Scientist: The target is a bacterial DUF6876 domain-containing protein: MSDLLPIASRNQYTDGVQYLAEHGEAYWLIDAIASWQTDPRVSQDAMLQQFQFWTLTVNDDHSARLVCERDEGNVALTQDIPFTDFPLKRVKLYFQNGVVLLPSEY

The starting nanobody, numbered sequentially along its chain, is: QWQLVESGGGLVQAGGSLRLSCTASGFTFDFLMMGWYRQTAGNEREWVAFIFRNGNTAYADSVKGRFTISRDNAKNTVYLQMNSLKPEDTAVYYCAARDLRLGDKRHWGQGTPVTVSS

The two are predicted to dock like this:
């Protein structure tokens, strides 16, 4: 059942990510990561199927960029975000085995 | 102070095999994403293989089916078994480690040269 449910499923992220999403009004960030998982650039990439490094960077003008890397400096995709109220200038998230998690939860 | 110590490089004939080892100290080994990169003269380092704490592995297309990465947590060591070596595998091979719990930057070993003669 849950293996066909996308990302909006609570079984798809950790308690720490849930806390971040609730307090930063950032469920959209979890949803964005999740929506990329069916894109061939992700689903057919050997490294990204084993581990994904996600970074959100928020600019002073409230625009942001979401980046997925295979490893440091090896960018697989970017997504420009015109506006966000996300409260941190930068956050890193991991995606592994269908789960969005914080580095501290690894 | 952390340390990554590589060994096992050398000269080998095409079609031969080598096993590289990298022992990590000063890390929490269980949290390390361990991997191998290689570099030829005039080129950027390219990733070869990675292994994660859960045992999952990823390989570059150029080595898939010929190289095998493994880890021994009791010995704080990662291995790269390189079979069916080709002259184009000639490079300096670097062990890399990144503590994923800390979100650390990638750390590098000193490199071990591998030469595959035709």
């Amino acid at each position: 059942m849950s293996d066909l449910l996308p990302i909006a499923s609570r079984n798809q992220y950790t308690d720490g990510v849930q806390y971040l999403a609730e307090h930063g009004e950032a469920y959209w960030l979890i949803d964005a990561i999740a929506s990329w998982q069916t894109d061939p650039r992700v689903s057919q990439d050997a490294m990204l199927q084993q581990f994904q490094f996600w970074t959100l960077t928020v600019n002073d003008d409230h625009s942001a960029r979401l980046v997925c890397e295979r490893d440091e400096g090896n960018v697989a995709l970017t997504q420009d975000i015109p506006f966000t109220d996300f409260p941190l200038k930068r956050v890193k998230l991991y995606f592994q085995n269908g789960v969005v998690l914080l580095p501290s939860e690894y | 102070q952390w340390q990554l110590v590589e060994s096992g490089g050398g000269l080998v004939q095409a079609g031969g095999s080598l096993r590289l080892s990298c022992t990590a100290s000063g890390f929490t080994f269980d949290f390390l994403m361990m991997g191998w990169y290689r570099q030829t003269a005039g080129n950027e380092r390219e990733w070869v293989a990675f292994i994660f704490r859960n045992g999952n592995t990823a390989y570059a297309d150029s080595v898939k089916g010929r190289f095998t990465i493994s880890r021994d947590n009791a010995k704080n060591t990662v291995y790269l078994q390189m079979n069916s070596l080709k002259p184009e595998d000639t490079a300096v091979y670097y062990c890399a480690a990144r503590d994923l719990r800390l979100g650390d930057k990638r750390h590098w070993g000193q490199g071990t040269p591998v030469t595959v003669s035709s």

Colleague: All the structures and binding effects we discuss come from computation, not measurement.

Scientist: Before I order N54G with R101L, does the pair hurt binding?

Colleague: Yes, predicted binding suffers badly. Binder Arg101 normally rests against target Ser104 and hydrogen-bonds to the backbone of target Tyr106, while binder Asn54 only grazes the surface. The variant has no reliable placement on the target. Leucine's side chain cannot make that hydrogen bond, a plausible cause, though the glycine may contribute.

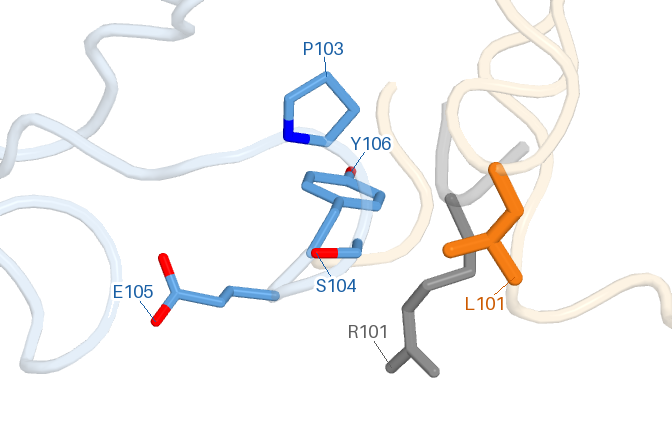
R101L is overlaid on the earlier pose near target Ser104 and Tyr106, with the old side chain gray, the new one orange and target residues blue. Each close-up shows one of several predicted models, with close polar atoms joined by dashes; the description keeps to bonds found in a majority of the models.

Scientist: Does a design with N56H, R98Y and R106I retain less affinity than the starting one?

Colleague: Yes, it is predicted to retain far less. Binder Arg98 and Arg106 both form salt bridges with target Asp71, and binder Asn56 hydrogen-bonds to target Gln50. After the substitutions, no convincing complex emerges. Removing both positive partners of Asp71 is probably costly.

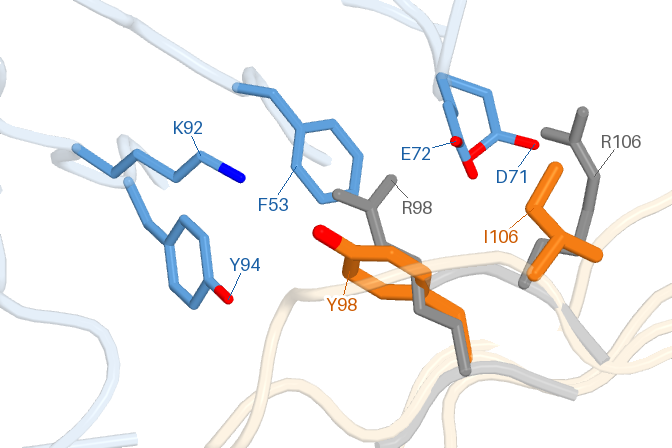
R98Y and R106I are overlaid on the earlier pose near target Phe53, Asp71 and Glu72.

Scientist: In what direction, if any, would F50L, N54Y and A58V move binding?

Colleague: Upward, in the predictions, making this the best design so far. Binder Ala58 touches target Met47, and the larger valine reaches target Ala46 too. Binder Leu50 only skims Met47, whereas phenylalanine lies against both it and target Asp71. Binder Tyr54 finds no lasting partner, and binder Arg98 gains contact with target Glu72. Valine may cover the nonpolar helical patch better, but its effect isn't isolated.

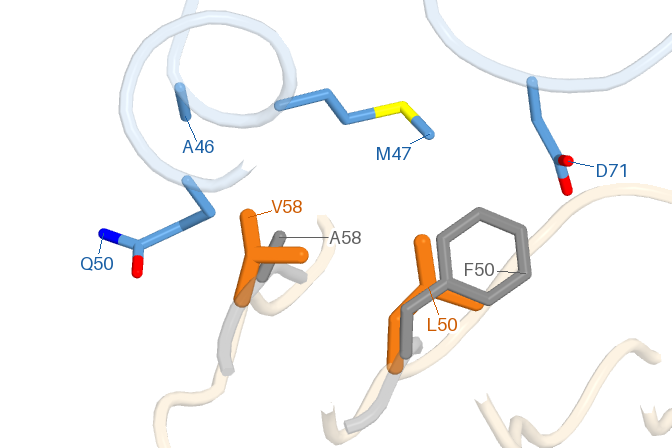
A58V and F50L are shown with target Ala46, Met47, Gln50 and Asp71.

Scientist: True or false: adding T57N and R101I to that design weakens it.

Colleague: True, computed binding becomes much weaker. Binder position 57 brushes target Gln50 either way. Binder Arg101 lies against target Ser104 and Tyr106 and hydrogen-bonds to both backbones, while isoleucine keeps only the packing against Tyr106. This suggests that nonpolar contact alone is insufficient here.

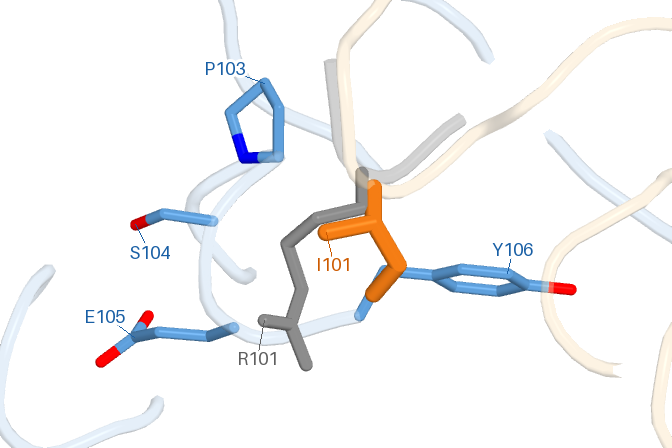
R101I is shown beside target Pro103 through Tyr106.

Scientist: Would ordering M33N with R53Y cost me binding?

Colleague: Yes, a large loss is expected. Binder Met33 sits against target Phe53, and binder Arg53 contacts target Tyr106 and hydrogen-bonds to its backbone. The variant's bound arrangement is uncertain. Short, polar asparagine may suit an aromatic neighbor poorly, and tyrosine may fail to reproduce arginine's hydrogen bond.

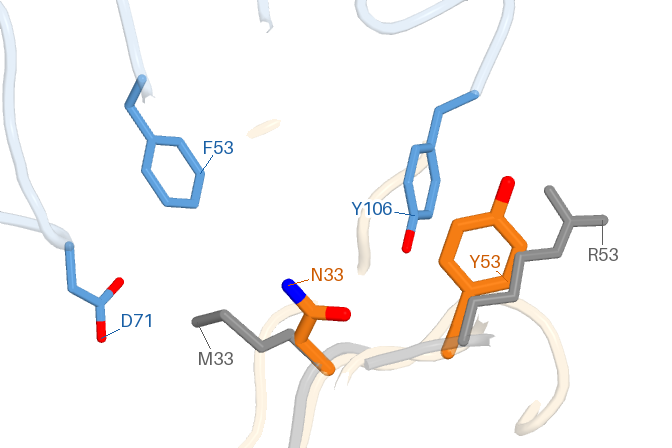
R53Y and M33N are overlaid on the earlier pose near target Phe53, Asp71 and Tyr106.

Scientist: Does the Y54K and T57Y variant hold less affinity than the best design so far?

Colleague: No, it is predicted to hold more, and both substitutions carry forward. Neither tyrosine nor lysine at binder position 54 keeps a steady contact, and binder Tyr57 grazes target Gln50 just as threonine does. The contacts don't explain this gain.

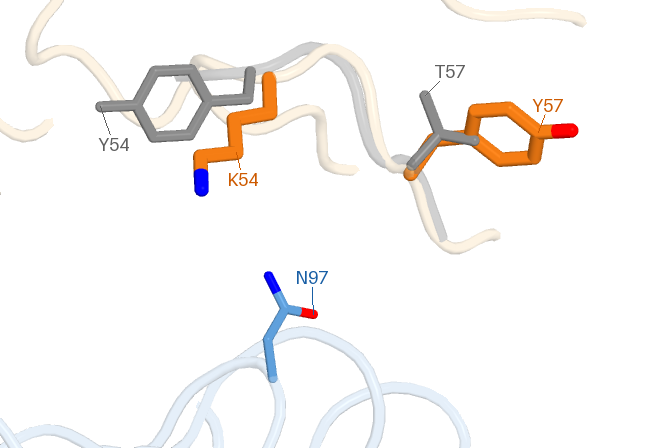
T57Y and Y54K are shown with target Asn97.

Scientist: Which way, if at all, do F52R, Y57L and R101K shift binding?

Colleague: Sharply downward, as modelled. Binder Phe52 normally nestles against target Gln50 and Phe51, while binder Tyr57 is peripheral. The variant cannot be placed with confidence. Arginine puts a charge where an aromatic ring packs, and lysine at binder position 101, though still positive, may not span two backbone sites as arginine does.

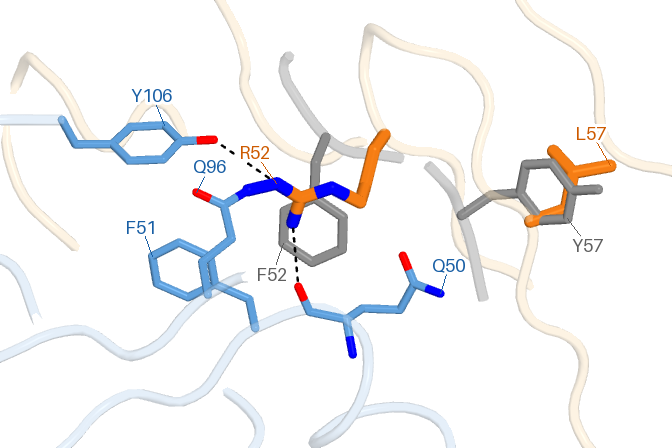
F52R and Y57L are shown with target Gln50, Phe51, Gln96 and Tyr106.

Scientist: True or false: R53K, K54N and Y57T make a weaker binder.

Colleague: True, it is predicted to be weaker. Binder Lys53 still touches target Tyr106 but lacks arginine's hydrogen bond to the backbone, and binder Arg106 stops packing against target Glu72. Binder positions 54 and 57 revert to their original residues, with only glancing contacts. The missing bond may matter, but so may giving up Lys54 and Tyr57.

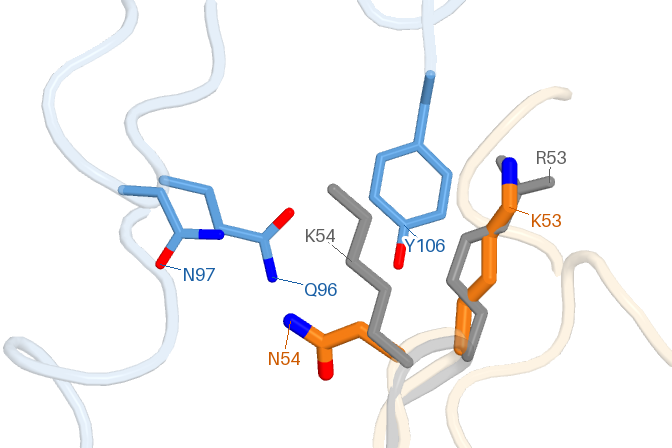
R53K and K54N are shown with target Gln96, Asn97 and Tyr106.

Scientist: Before L50F, V58A and R101L go on the order sheet, do they hurt binding?

Colleague: Yes, modelled binding suffers severely. No dependable complex is found. Shrinking binder Val58 presumably sacrifices some coverage of target Ala46, Met47 and Gln50, while leucine again removes the hydrogen-bonding group of binder Arg101. Restoring binder Phe50 does not rescue the combination.

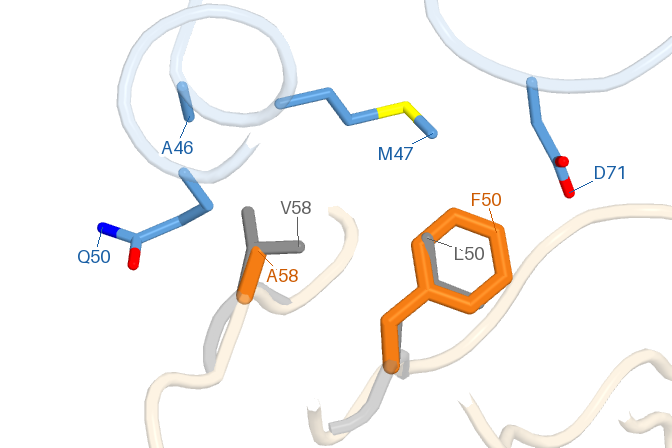
V58A and L50F are overlaid on the earlier pose near target Ala46, Met47, Gln50 and Asp71.

Scientist: With Y57T, R98W and K105R, is less affinity retained?

Colleague: Yes, far less, by prediction. Binder Arg98 lies along target Phe53 and Glu72 and pairs with target Asp71, whereas binder Tyr57 and Lys105 hardly reach the target. The new contacts are uncertain, but bulky, neutral tryptophan cannot form the salt bridge, making it the leading suspect.

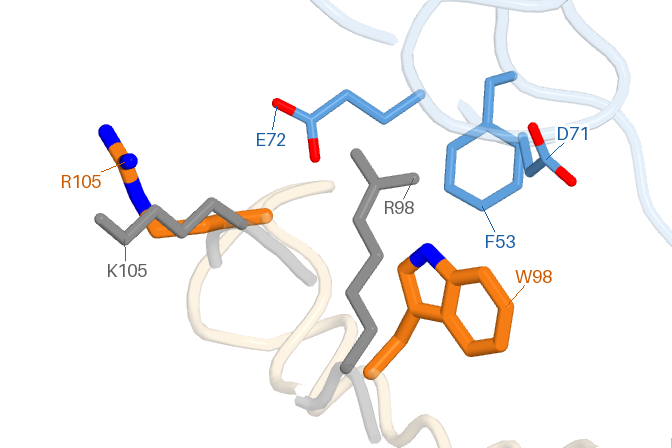
R98W and K105R are shown with target Phe53, Asp71 and Glu72.

Scientist: Where, if anywhere, would N56D with L100F take binding?

Colleague: Steeply downward, the predictions say. Binder Leu100 sits among the target's Phe51, Phe53, Tyr94 and Tyr106, with its backbone hydrogen-bonded to Tyr94. The variant has no trustworthy fit. Phenylalanine may crowd that aromatic pocket, and aspartate may disturb the hydrogen bond between binder Asn56 and target Gln50.

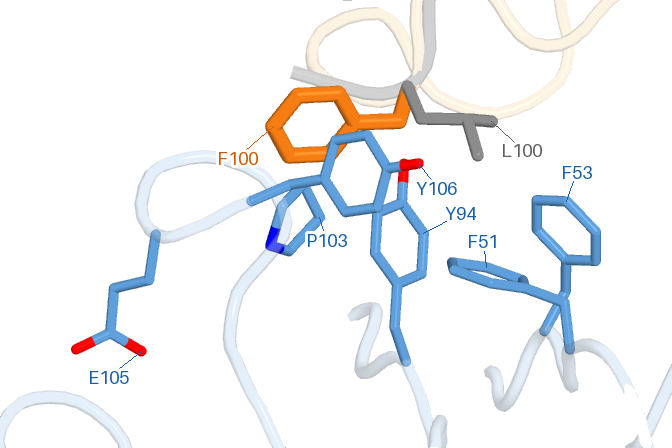
L100F is overlaid on the earlier pose among target Phe51, Phe53, Tyr94 and Tyr106.

Scientist: True or false: R98Y with R101S weakens binding.

Colleague: True, the computed loss is large. How this variant would sit is unresolved. Tyrosine lacks the charge that binder Arg98 offers target Asp71, and serine is probably too short to replace binder Arg101 at the backbone of target Ser104 and Tyr106.

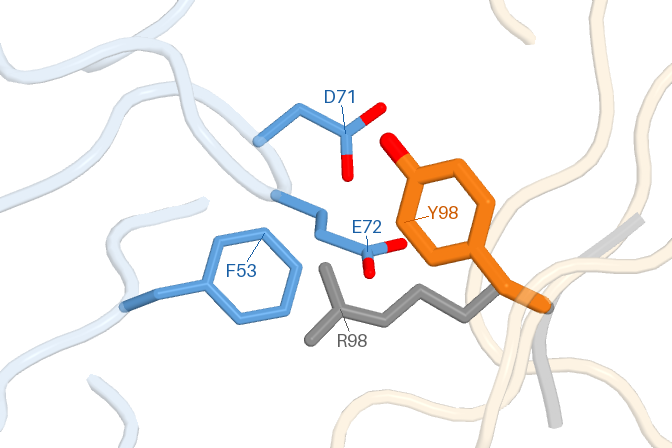
R98Y is overlaid on the earlier pose near target Phe53, Asp71 and Glu72.

Scientist: If I order F31L with F52Y, should I expect binding to suffer?

Colleague: Yes, predicted binding falls a long way. Yet binder position 31 still skims target Tyr106, and binder Tyr52 meets target Gln50 and Phe51 as phenylalanine does. Elsewhere, packing is lost between binder Met33 and target Phe53, and between binder Arg101 and target Ser104. Binder Arg106 trades packing against target Glu72 for a salt bridge. The damage may be indirect, since the substituted positions' contacts don't explain it.

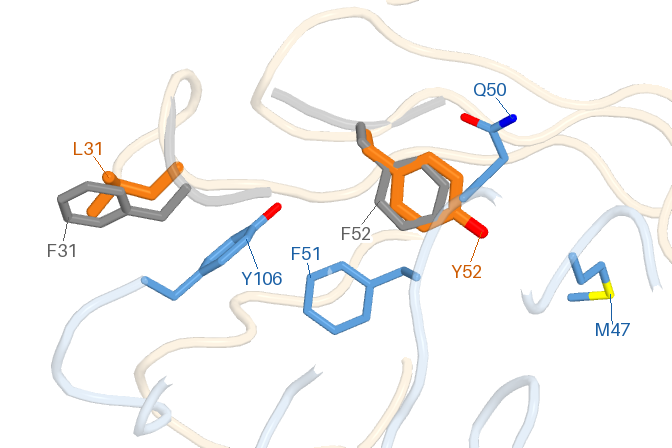
F52Y and F31L are shown with target Met47, Gln50, Phe51 and Tyr106.

Scientist: Does the N56L, R98L and L100I design keep less affinity than the best so far?

Colleague: Yes, it is expected to keep much less. There is no clear bound arrangement. The leucines cannot supply binder Asn56's hydrogen bond to target Gln50 or binder Arg98's salt bridge to target Asp71. Isoleucine, branching closer to the backbone than leucine, may also fit the aromatic pocket differently.

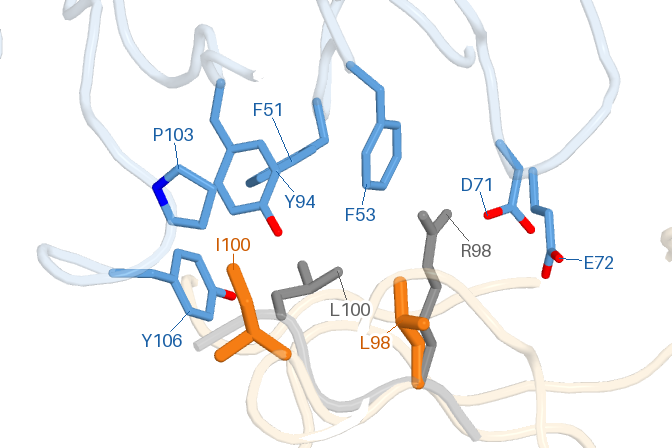
L100I and R98L are overlaid on the earlier pose near target Phe51, Phe53, Asp71 and Tyr94.

Scientist: In what direction, if any, do R98K and R106S move binding?

Colleague: Far downward, as computed. Binder Lys98 keeps contact with target Phe53 and forms salt bridges with target Asp71 and Glu72. Binder Ser106 retains its backbone hydrogen bond to Glu72, but loses arginine's packing there and its bridge to Asp71. Binder Arg101 also stops packing against target Ser104. Since lysine preserves so much, I suspect the serine, though neither is tested alone.

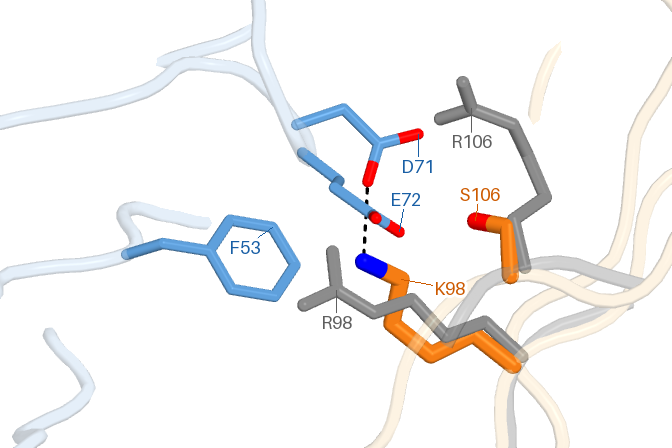
R98K and R106S are shown with target Phe53, Asp71 and Glu72.

Scientist: True or false: Y57W with L100V gives a weaker binder.

Colleague: True, much weaker in the predictions. The variant finds no credible position on the target. Binder Tyr57 only brushes target Gln50, so shortening binder Leu100 seems the likelier cause. Valine is also hydrophobic but may not reach the surrounding target rings.

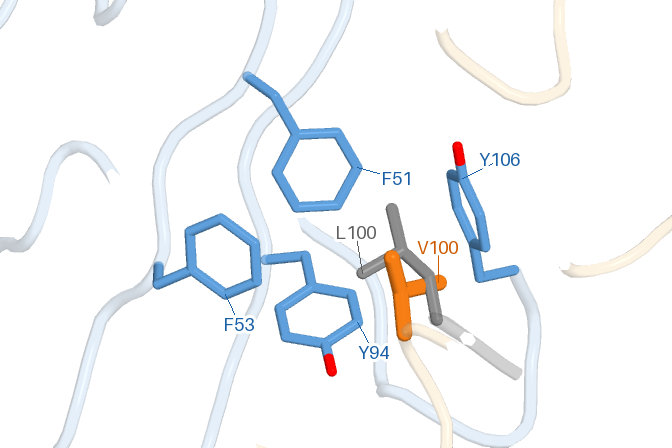
L100V is shown among target Phe51, Phe53, Tyr94 and Tyr106.

Scientist: Before I add G103D with K105R to the order, does that hurt binding?

Colleague: No, it is predicted to help, and this becomes the best design so far. Binder Gly103 scarcely reaches target Lys92 and Tyr94. Aspartate forms a salt bridge with Lys92, hydrogen-bonds to Tyr94 and rests against Lys92 and target Pro103. Binder position 105 grazes target Glu72 either way. Binder Arg106 loses packing against Glu72, and binder Arg98 now lies near the like-charged Lys92. The aspartate's contacts plausibly outweigh those costs, though Arg105 may contribute.

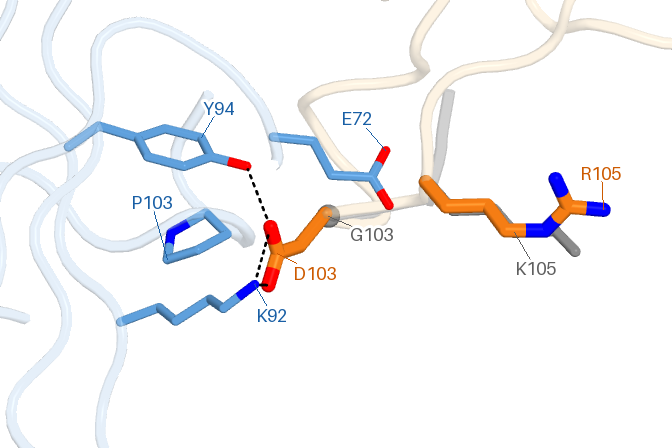
G103D and K105R are shown with target Glu72, Lys92, Tyr94 and Pro103.

Scientist: Do R53I, R101D and R106G leave that design with less affinity?

Colleague: Yes, far less predicted affinity. No reliable complex emerges. Binder Arg53 and Arg101 normally donate hydrogen bonds to the backbone at the target's end, which neither replacement side chain can do. Glycine also removes binder Arg106's salt bridge to target Asp71, so several anchors probably fail together.

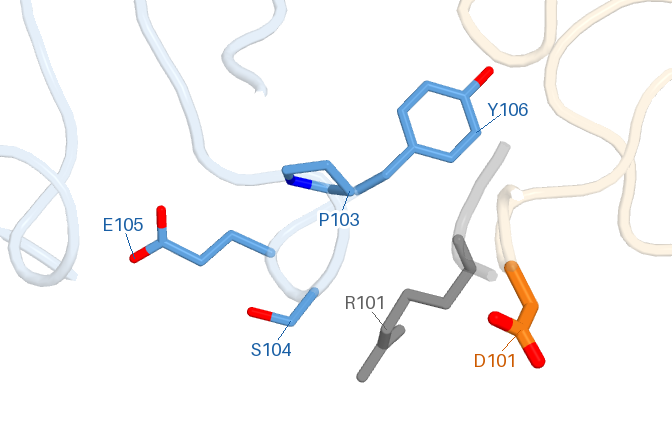
R101D is overlaid on the earlier pose beside target Pro103 through Tyr106.

Scientist: Which way, if any, would R53M, L100Y and R101V push binding?

Colleague: Strongly downward, as modelled, and the binder shifts position. Binder Met53 touches target Ser104 instead of Tyr106, while binder Tyr100 and Val101 have no stable contacts. Binder Tyr37 gains packing against target Asp71, and binder Trp47 picks up target Phe51 and the backbone of target Arg70, but contacts with target Ala46 and Gln50 are lost. Tyrosine may be too large for leucine's pocket, compounding the loss of both arginines.

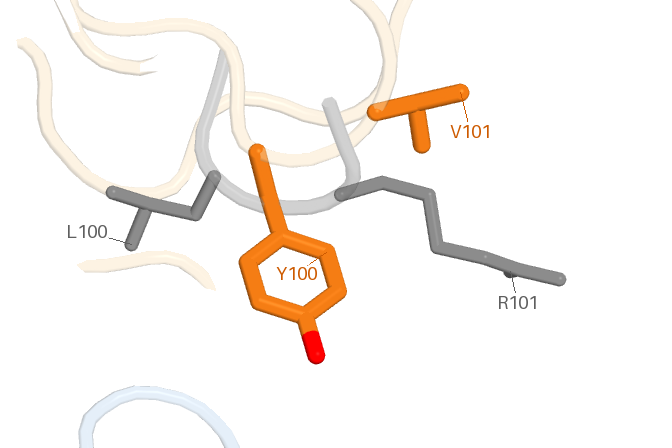
L100Y and R101V are shown with the old binder laid onto the new pose and no target residues drawn.

Scientist: Which design is best overall?

Colleague: The one carrying F50L, N54K, T57Y, A58V, G103D and K105R relative to the start. It is predicted to bind far better than the original, with a confidently modelled interface: QWQLVESGGGLVQAGGSLRLSCTASGFTFDFLMMGWYRQTAGNEREWVALIFRKGNYVYADSVKGRFTISRDNAKNTVYLQMNSLKPEDTAVYYCAARDLRLDDRRHWGQGTPVTVSS

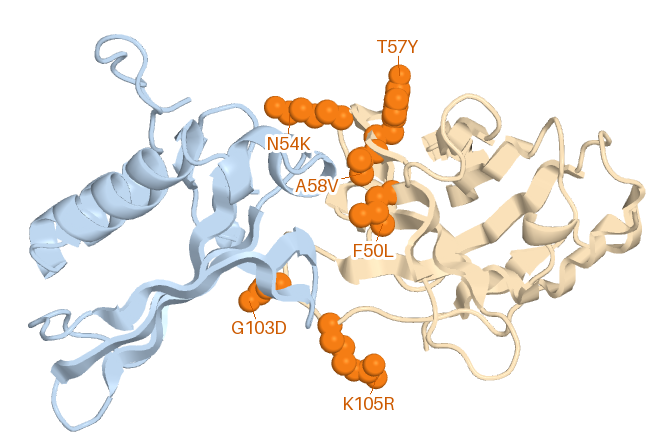
The final complex shows the target in pale blue, the binder in pale orange and side chains that differ from the start as orange spheres.

Scientist: So what does this target want from a binder?

Colleague: The predictions favor a nonpolar center with well-placed polar contacts around it. Binder Leu100 fills the aromatic pocket, supported by binder Met33 on target Phe53 and binder Phe52 on target Phe51. The binder's hydrophobic Trp47 and Val58 cover target Met47.

Around that center, they favor binder Arg98 and Arg106 at target Asp71 and Glu72, binder Arg53 and Arg101 at the target's terminal backbone, and binder Asp103 facing target Lys92 and Tyr94. Binder Tyr37 and Asn56 add hydrogen bonds to target Asp71 and Gln50, respectively. Binder positions 50, 54, 57 and 105 accept some change.

The predictions argue against replacing those four arginines, even with lysine where it is tried, reshaping Leu100 or making Phe52 more polar. Because every design changes several residues together, these single-position preferences remain inferences.